# Designing a minibinder against a cyanobacterial RNA-binding protein

A tryptophan near the N-terminus marks one edge of the site on this cyanobacterial RNA-binding protein. Beside it runs a largely helical surface of leucines, methionines and alanines, bordered by polar residues. The binder is a 66-residue helical miniprotein. All structures and binding effects here are computed estimates, and none has been tested experimentally.

Target sequence: MVVEAAQTWLTELLARMGMGTGVKVLPHTPDIWLEIDSVDLSPLQVTALLGEDGATLDAIQHLLNATIAVQFPDSPPAFSVELNGYRARRQAELEVLTQQAIAQVRSTGEPYSLENLSAADRRLVHLWVSEAADLETFSTGKEPHRILVIQPASLSP

Starting binder: PEEEVLKVFAAVFEGGFSPEVEEEALRLIEEFLREARDDDRDRRLALAVLRLFGAIREIRREMERS

Folding the sequences together gives this model.
Amino acid sequence: MVVEAAQTWLTELLARMGMGTGVKVLPHTPDIWLEIDSVDLSPLQVTALLGEDGATLDAIQHLLNATIAVQFPDSPPAFSVELNGYRARRQAELEVLTQQAIAQVRSTGEPYSLENLSAADRRLVHLWVSEAADLETFSTGKEPHRILVIQPASLSP
Amino acid sequence: PEEEVLKVFAAVFEGGFSPEVEEEALRLIEEFLREARDDDRDRRLALAVLRLFGAIREIRREMERS
Repeated sequence: MVVEAAQTWLTELLARMGMGTGVKVLPHTPDIWLEIDSVDLSPLQVTALLGEDGATLDAIQHLLNATIAVQFPDSPPAFSVELNGYRARRQAELEVLTQQAIAQVRSTGEPYSLENLSAADRRLVHLWVSEAADLETFSTGKEPHRILVIQPASLSP
Repeated sequence: PEEEVLKVFAAVFEGGFSPEVEEEALRLIEEFLREARDDDRDRRLALAVLRLFGAIREIRREMERS
């Protein structure tokens, strides 16, 4: 029901953008992934759907999740929108960056700032760091200069 | 607030992304952004709508050139 609604919403959006392509559901945790089939998309169409640094794909994902939350208010699953492996590659890069930051904070005891992250990136880093009881995160500043700070939990007031 | 942004987007979606509907929707979203407070979830949603409209315009322009 909710997954079909999300799949349909994304498929219809793509069709109205002039792209009659399919959407596959890939079970993942914690998010369910919706993968846009790219086999019949031109390189220009793929580039346009991704946008600069994946910003268009992130916008599509945000709109999808906002629409689903209104339609299914009973704790719907979160969805990630994937195209051409972009999301998977970005997550892998972000995991490495996060582990390096965690290691540095644990080693030095000093806060470490991650810059040049999208809102989607900062959400993932926050979720990953939240699993460590000795660390905390917060975001500060405004877009496009909003940063995420990782620090020892003992520094929090 | 969030529902109002989504209603504007839904109207463009149902209208097939015609330029007239898009232009009115962009005006409403920009006015919403001028009135919204910083760090609002609705501000993030409105910015996502604006980005998507920009991408649609770019795709249509490129397809017309083909």

The binder presents its first and third helices and two loops to the target. Every substitution is in the binder, and each mutant is built on and compared with the incumbent, the best design so far.

## 1. Leu52 to Lys

Leu52, on the third helix, nestles among the target's Leu13, Met17, Ile60 and Leu63. The lysine mutant is inferior by the score. It has no reliable docked arrangement, probably because this hydrophobic pocket offers nothing to compensate a buried charge.

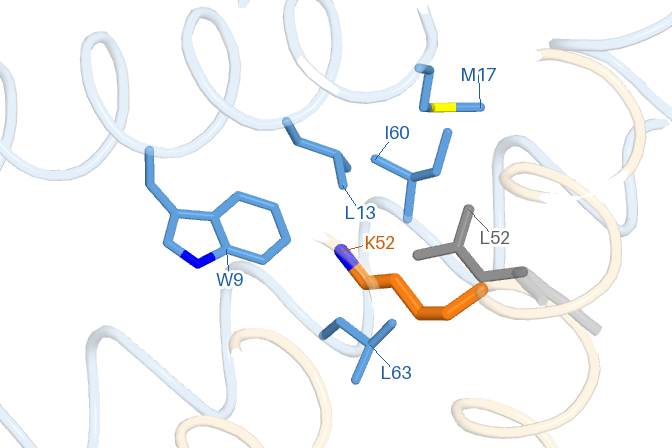
Leu52 to Lys, overlaid on the earlier pose near target Leu13, Met17, Ile60 and Leu63, with the old side chain gray, the new one orange and target residues blue. These views use one predicted model apiece and draw its polar contacts as dashes; the text goes by what most predictions agree on, which may be fewer bonds.

## 2. Leu6 to Val

Leu6, on the first helix, rests against target Ala66. The score is essentially unchanged, and leucine stays. Valine touches target Ala66, Thr67 and Val70, while binder Asp38 loses its packing against target Lys142. Either aliphatic side chain seems adequate here.

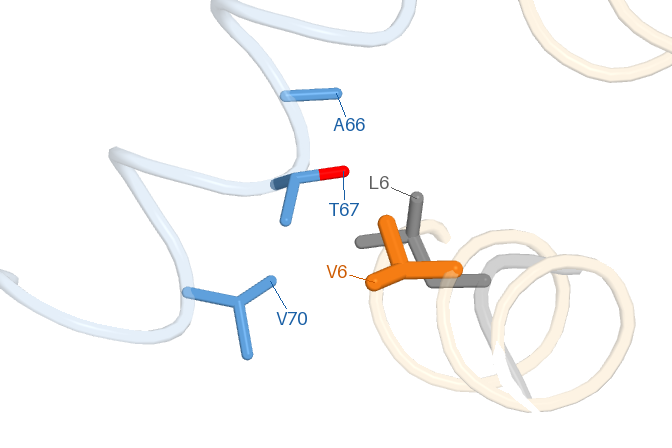
Leu6 to Val beside target Ala66, Thr67 and Val70.

## 3. Arg51 to Gln

Arg51 lies across the target's Ala55, Thr56 and Ala59. By the score, this mutant is far superior, and it becomes the incumbent. Glutamine keeps those neighbors and adds a hydrogen bond to Thr56. A shorter, neutral amide plausibly suits this uncharged patch, where arginine had no acidic partner.

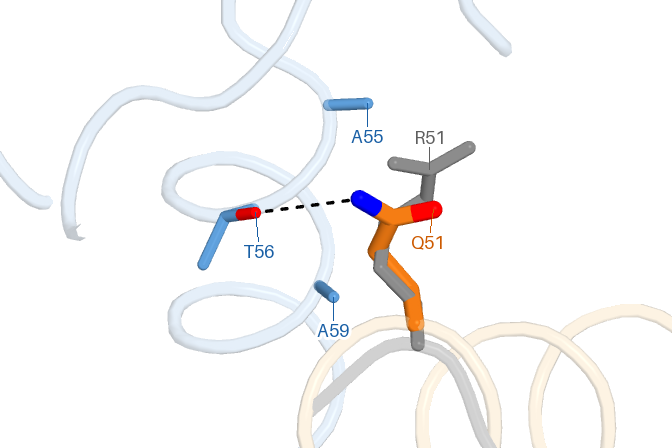
Arg51 to Gln with target Ala55, Thr56 and Ala59.

## 4. Leu6 to Arg and Phe9 to Lys

Leu6 touches target Ala66, and Phe9 sits against target Trp9 and Leu63. The double mutant proves far inferior. The model cannot place it with confidence. Putting positive charges on a nonpolar face is the likely problem, though the substitutions cannot be judged separately.

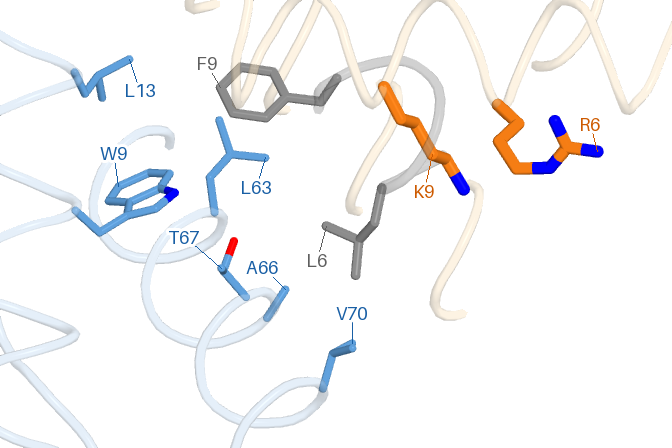
Leu6 to Arg and Phe9 to Lys near target Trp9, Leu63 and Ala66.

## 5. Glu3 to Arg and Phe13 to Tyr

Glu3 has no persistent target partner. Phe13 contacts target Glu12, Leu13 and Arg16, with a backbone hydrogen bond to the last. This pair is superior by the score, and both substitutions carry forward.

Tyr13 packs against target Trp9 and Leu13, keeps the bond to Arg16 and adds one to the Trp9 backbone. Its hydroxyl is an attractive explanation, but Arg3, although it also lacks a partner, may contribute indirectly.

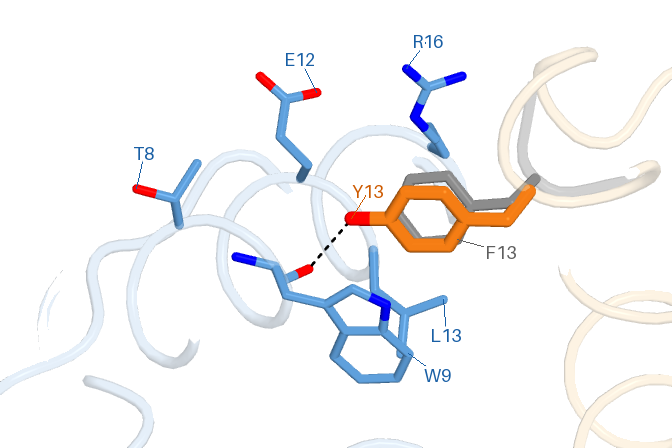
Phe13 to Tyr among target Trp9, Glu12, Leu13 and Arg16.

## 6. Phe17 to Asn and Asp40 to Glu

Both are loop residues: Phe17 covers target Leu13 and Arg16, whereas Asp40 makes no lasting contact. The result is far inferior to the incumbent. Asn17 lets go of the target, and Glu40 approaches the like charge of target Glu143. Lost packing, repulsion or both may outweigh the new contacts that binder Arg43 and Arg44 make with Glu143.

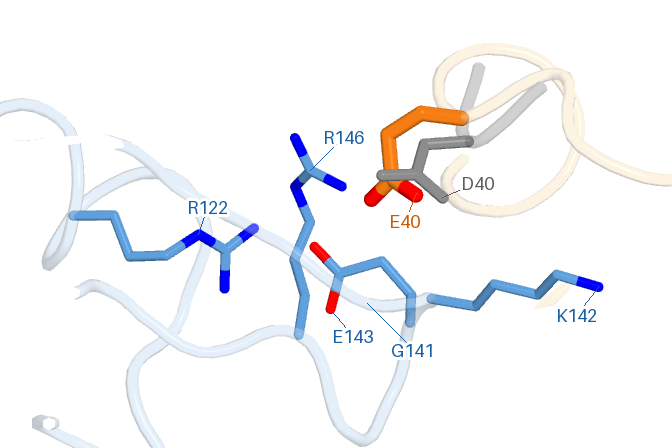
Asp40 to Glu near target Lys142, Glu143 and Arg146.

## 7. Met63 to Arg

Met63, late in the third helix, grazes target Gly18. The score hardly moves, so methionine remains. Arginine only brushes target Met17 and Gly18, suggesting that the position is too peripheral to matter much.

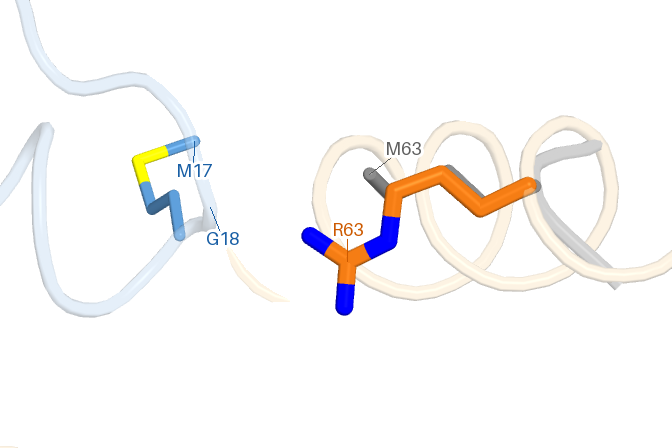
Met63 to Arg beside target Met17 and Gly18.

## 8. Ile59 to Val and Glu62 to Ala

Ile59 meets target Ala48, and Glu62 leans on target Leu44. Shortening both leaves the score about level, and the incumbent stands. Val59 touches target Met19 instead, while Ala62 still reaches Leu44. Elsewhere, binder Glu14 and Phe17 gain contacts as Leu52 leaves target Leu13. This end of the helix appears accommodating.

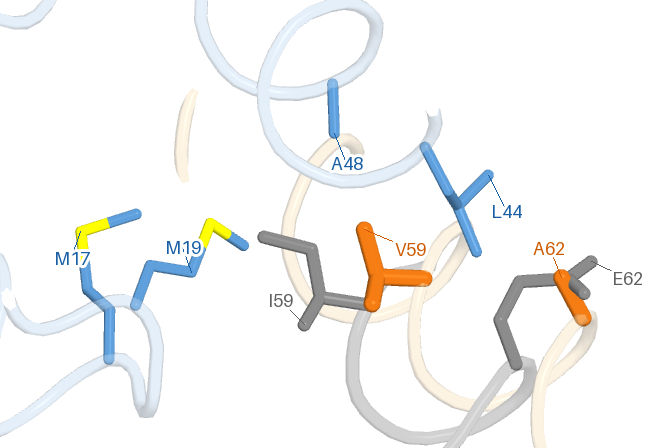
Ile59 to Val and Glu62 to Ala with target Met19, Leu44 and Ala48.

## 9. Asp40 to Pro and Ala55 to Val

Asp40 has no regular partner, and the binder's Ala55 touches target Thr56. Together the substitutions are far inferior by the score. The contacts do not explain this: Val55 adds target Ala48, binder Phe17 adds target Met17, and Pro40 remains unengaged. Proline may constrain the loop unfavorably.

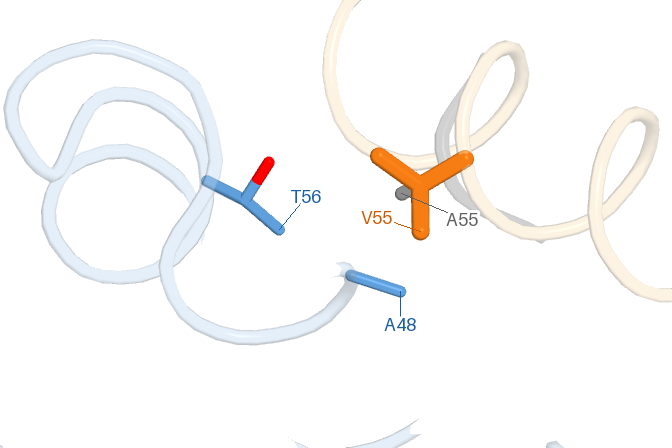
Ala55 to Val against target Ala48 and Thr56.

## 10. Leu47 to Val and Leu52 to Phe

Leu47 makes no consistent target contact, while Leu52 fills the pocket of target Leu13, Met17, Ile60 and Leu63. The score rates this mutant inferior. Phe52 keeps the same neighbors and Val47 finds none, so the cause is unclear. The rigid ring may fit less well, or valine may weaken the helix.

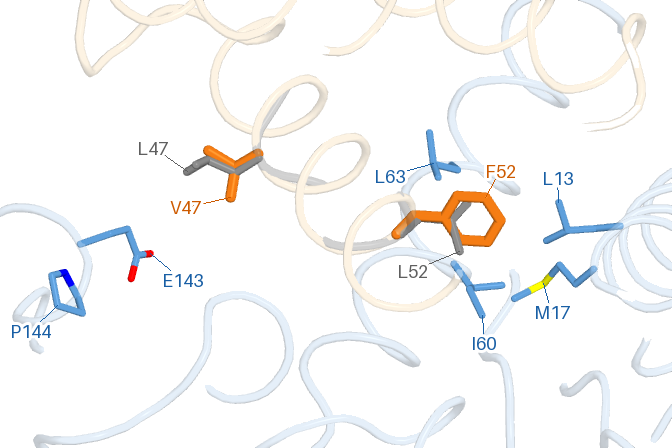
Leu47 to Val and Leu52 to Phe with target Leu13, Met17, Ile60, Leu63 and Glu143.

## 11. Leu6 to Ser and Phe9 to Gly

In the incumbent, Leu6 contacts target Ala66 and Val70, and Phe9 contacts target Trp9 and Leu63. A far inferior score follows. No convincing complex emerges, presumably because much of the first helix's hydrophobic face is gone. Glycine may also loosen the helix.

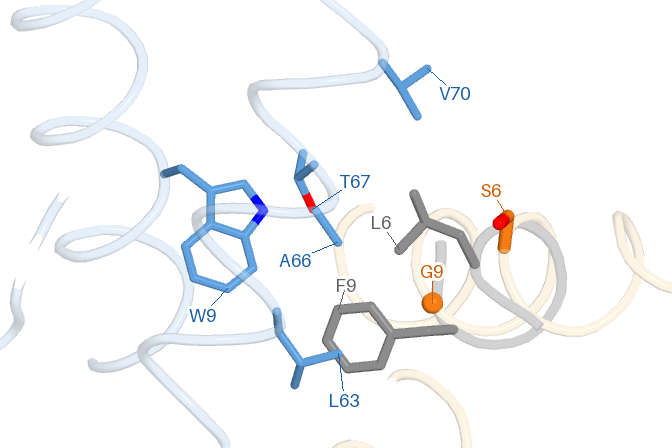
Leu6 to Ser and Phe9 to Gly near target Trp9, Leu63, Ala66 and Val70.

## 12. Phe9 to Gln

Here Phe9, which spans target Trp9 and Leu63, changes alone. The mutant is far inferior, and its placement is uncertain. Even a neutral polar side chain apparently cannot replace the ring, so losing Phe9 could be enough to explain both earlier double mutants involving it.

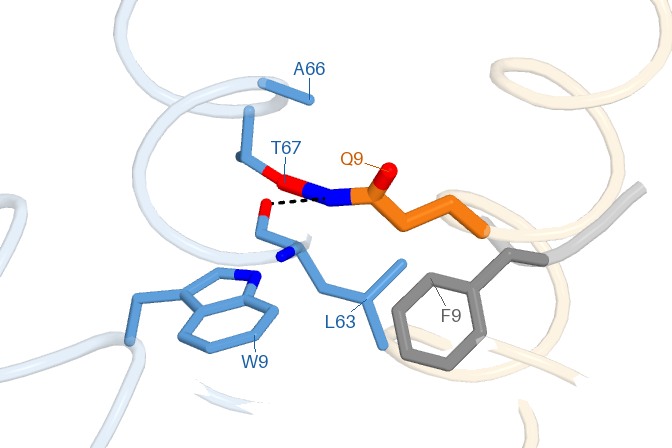
Phe9 to Gln beside target Trp9 and Leu63.

## 13. Phe17 to Tyr and Gln51 to His

Phe17 lies on target Leu13 and Arg16. Gln51 packs against target Ala55, Thr56 and Ala59 and hydrogen-bonds to the threonine. By the score, the combination is far inferior. With no dependable model of the complex, the cause stays open: histidine may miss the amide's bonding geometry, or the tyrosine hydroxyl may be poorly accommodated.

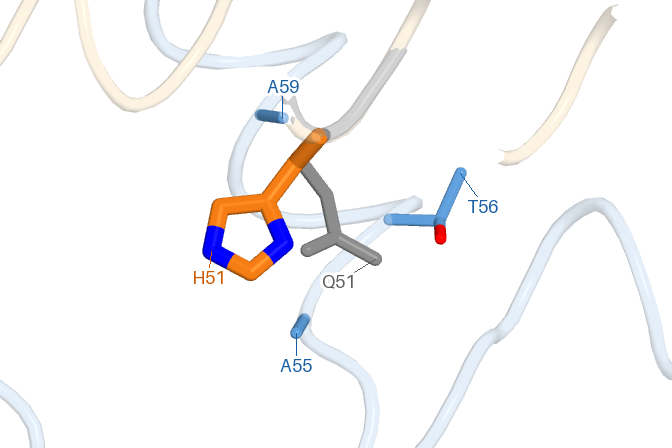
Gln51 to His near target Ala55, Thr56 and Ala59.

## 14. Glu22 to Ile and Ala48 to Ser

Glu22, on the second helix, does not engage the target. The binder's Ala48 sits against target Ala59, His62 and Leu63. This mutant is superior by the score and takes over as incumbent.

Ser48 retains that packing and hydrogen-bonds to His62, as binder Arg44 now does too. Binder Glu14 gains a backbone bond to target Arg16, Phe17 reaches target Met17, and Leu52 loses target Leu13. A small hydroxyl plausibly suits the histidine, but Ile22, still out of contact, could act through the fold.

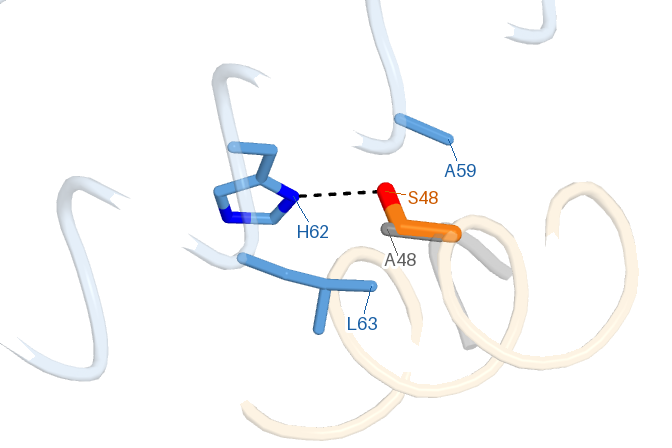
Ala48 to Ser with target Ala59, His62 and Leu63.

## 15. Ala55 to Val

The binder's Ala55, which touches target Thr56, now changes by itself. The score is much the same, and alanine is kept. Valine adds target Ala48, while binder Val49 loses target Leu63. This tolerance points to Pro40 as the likelier cause of the drop in mutant 9, although the background has changed.

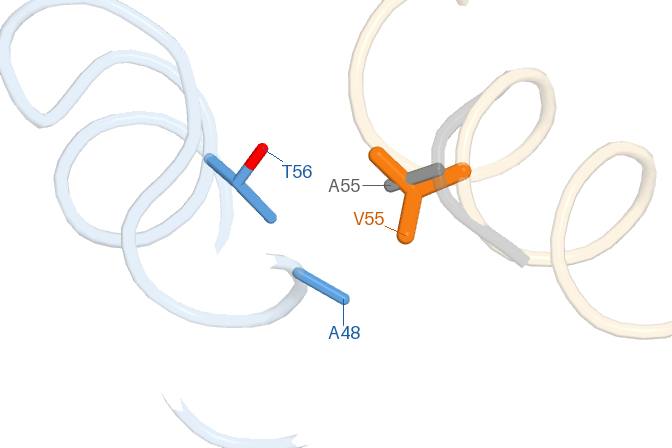
Ala55 to Val beside target Ala48 and Thr56.

## 16. Tyr13 to Leu and Ala55 to Arg

Tyr13 contacts target Trp9, Leu13 and Arg16, hydrogen-bonding to the Trp9 backbone, and binder Ala55 touches target Thr56. The mutant comes out far inferior. Leu13 of the binder loses Trp9 entirely, and the bond from binder Arg44 to target His62 disappears. Arg55 gains a bond to the backbone of target Ala48. The missing tyrosine may be responsible, but so may the bulky new charge.

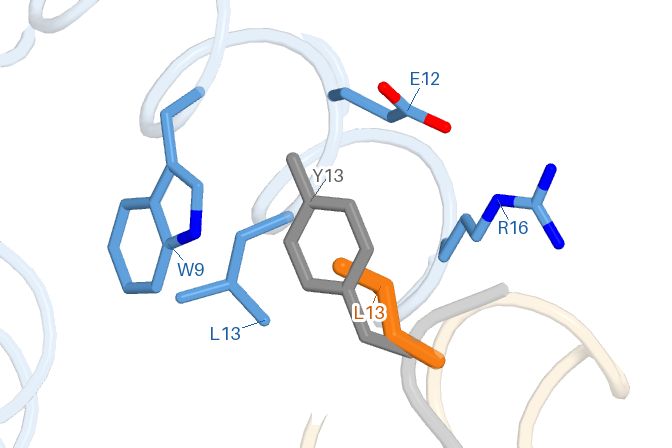
Tyr13 to Leu among target Trp9, Glu12, Leu13 and Arg16.

## 17. Pro1 to Gly and Arg44 to Ala

Pro1 is free of the target, whereas Arg44 hydrogen-bonds to target His62 and packs against it, Ala119 and Glu143. The score shows no real difference, and neither substitution is adopted. Gly1 stays free and Ala44 only skims His62 and Glu143. Arginine's contacts thus seem dispensable, perhaps offset by a new salt bridge from binder Asp40 to target Arg146.

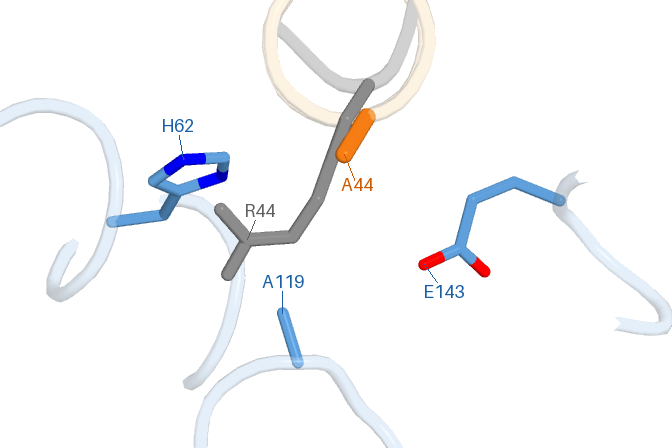
Arg44 to Ala near target His62, Ala119 and Glu143.

## 18. Leu45 to Phe

Leu45 rests on target His62 and Leu63. Phenylalanine is inferior by the score. The ring also reaches target Ala66, while binder Leu6 shifts from Ala66 to target Val70. The extra bulk may crowd the seam between the binder's helices.

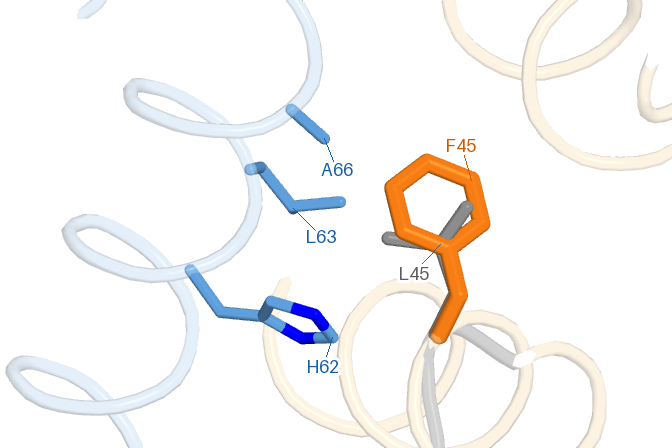
Leu45 to Phe against target His62, Leu63 and Ala66.

## 19. Glu62 to Tyr

Glu62 contacts target Leu44 at the rim of the site. This mutant and the incumbent are roughly tied, so glutamate stays. Tyrosine makes only glancing contact with Leu44, consistent with a position that contributes little.

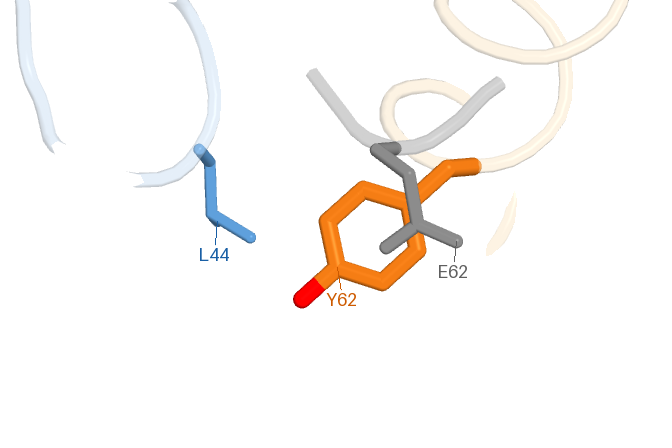
Glu62 to Tyr beside target Leu44.

## What the target wants from a binder

The best design is mutant 14, which carries Glu3 to Arg, Phe13 to Tyr, Glu22 to Ile, Ala48 to Ser and Arg51 to Gln. It is far superior to the start by the score, and its interface is confidently predicted.

Final binder: PEREVLKVFAAVYEGGFSPEVIEEALRLIEEFLREARDDDRDRRLALSVLQLFGAIREIRREMERS

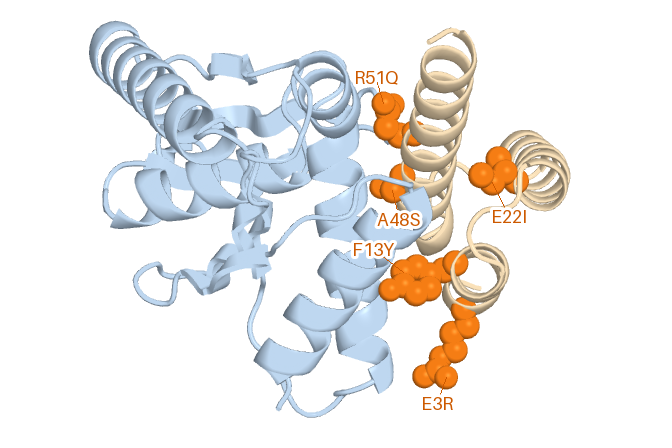
The final complex, with the target pale blue, the binder pale orange and side chains that differ from the start as orange spheres.

The predictions favor a hydrophobic center built around target Leu63: binder Phe9 against target Trp9, Leu52 beside target Met17 and Ile60, and Leu45 by target His62. Leucine or valine serves at position 6. Phe17 is worth keeping over target Leu13 and Arg16, although it was never changed alone.

Around that center they favor neutral hydrogen-bonding side chains. The clearest case is binder Gln51 facing target Thr56. Tyr13 at the target's Trp9 backbone and Ser48 at its His62 are also favored, though each arrived with a second substitution. Binder positions 44, 59, 62 and 63 look permissive, and 55 accepts alanine or valine.

The predictions argue against polar replacements for Phe9, a charge at 52 and a bulky ring at 45. More tentatively, they discourage phenylalanine at 52 and glutamate or proline at 40.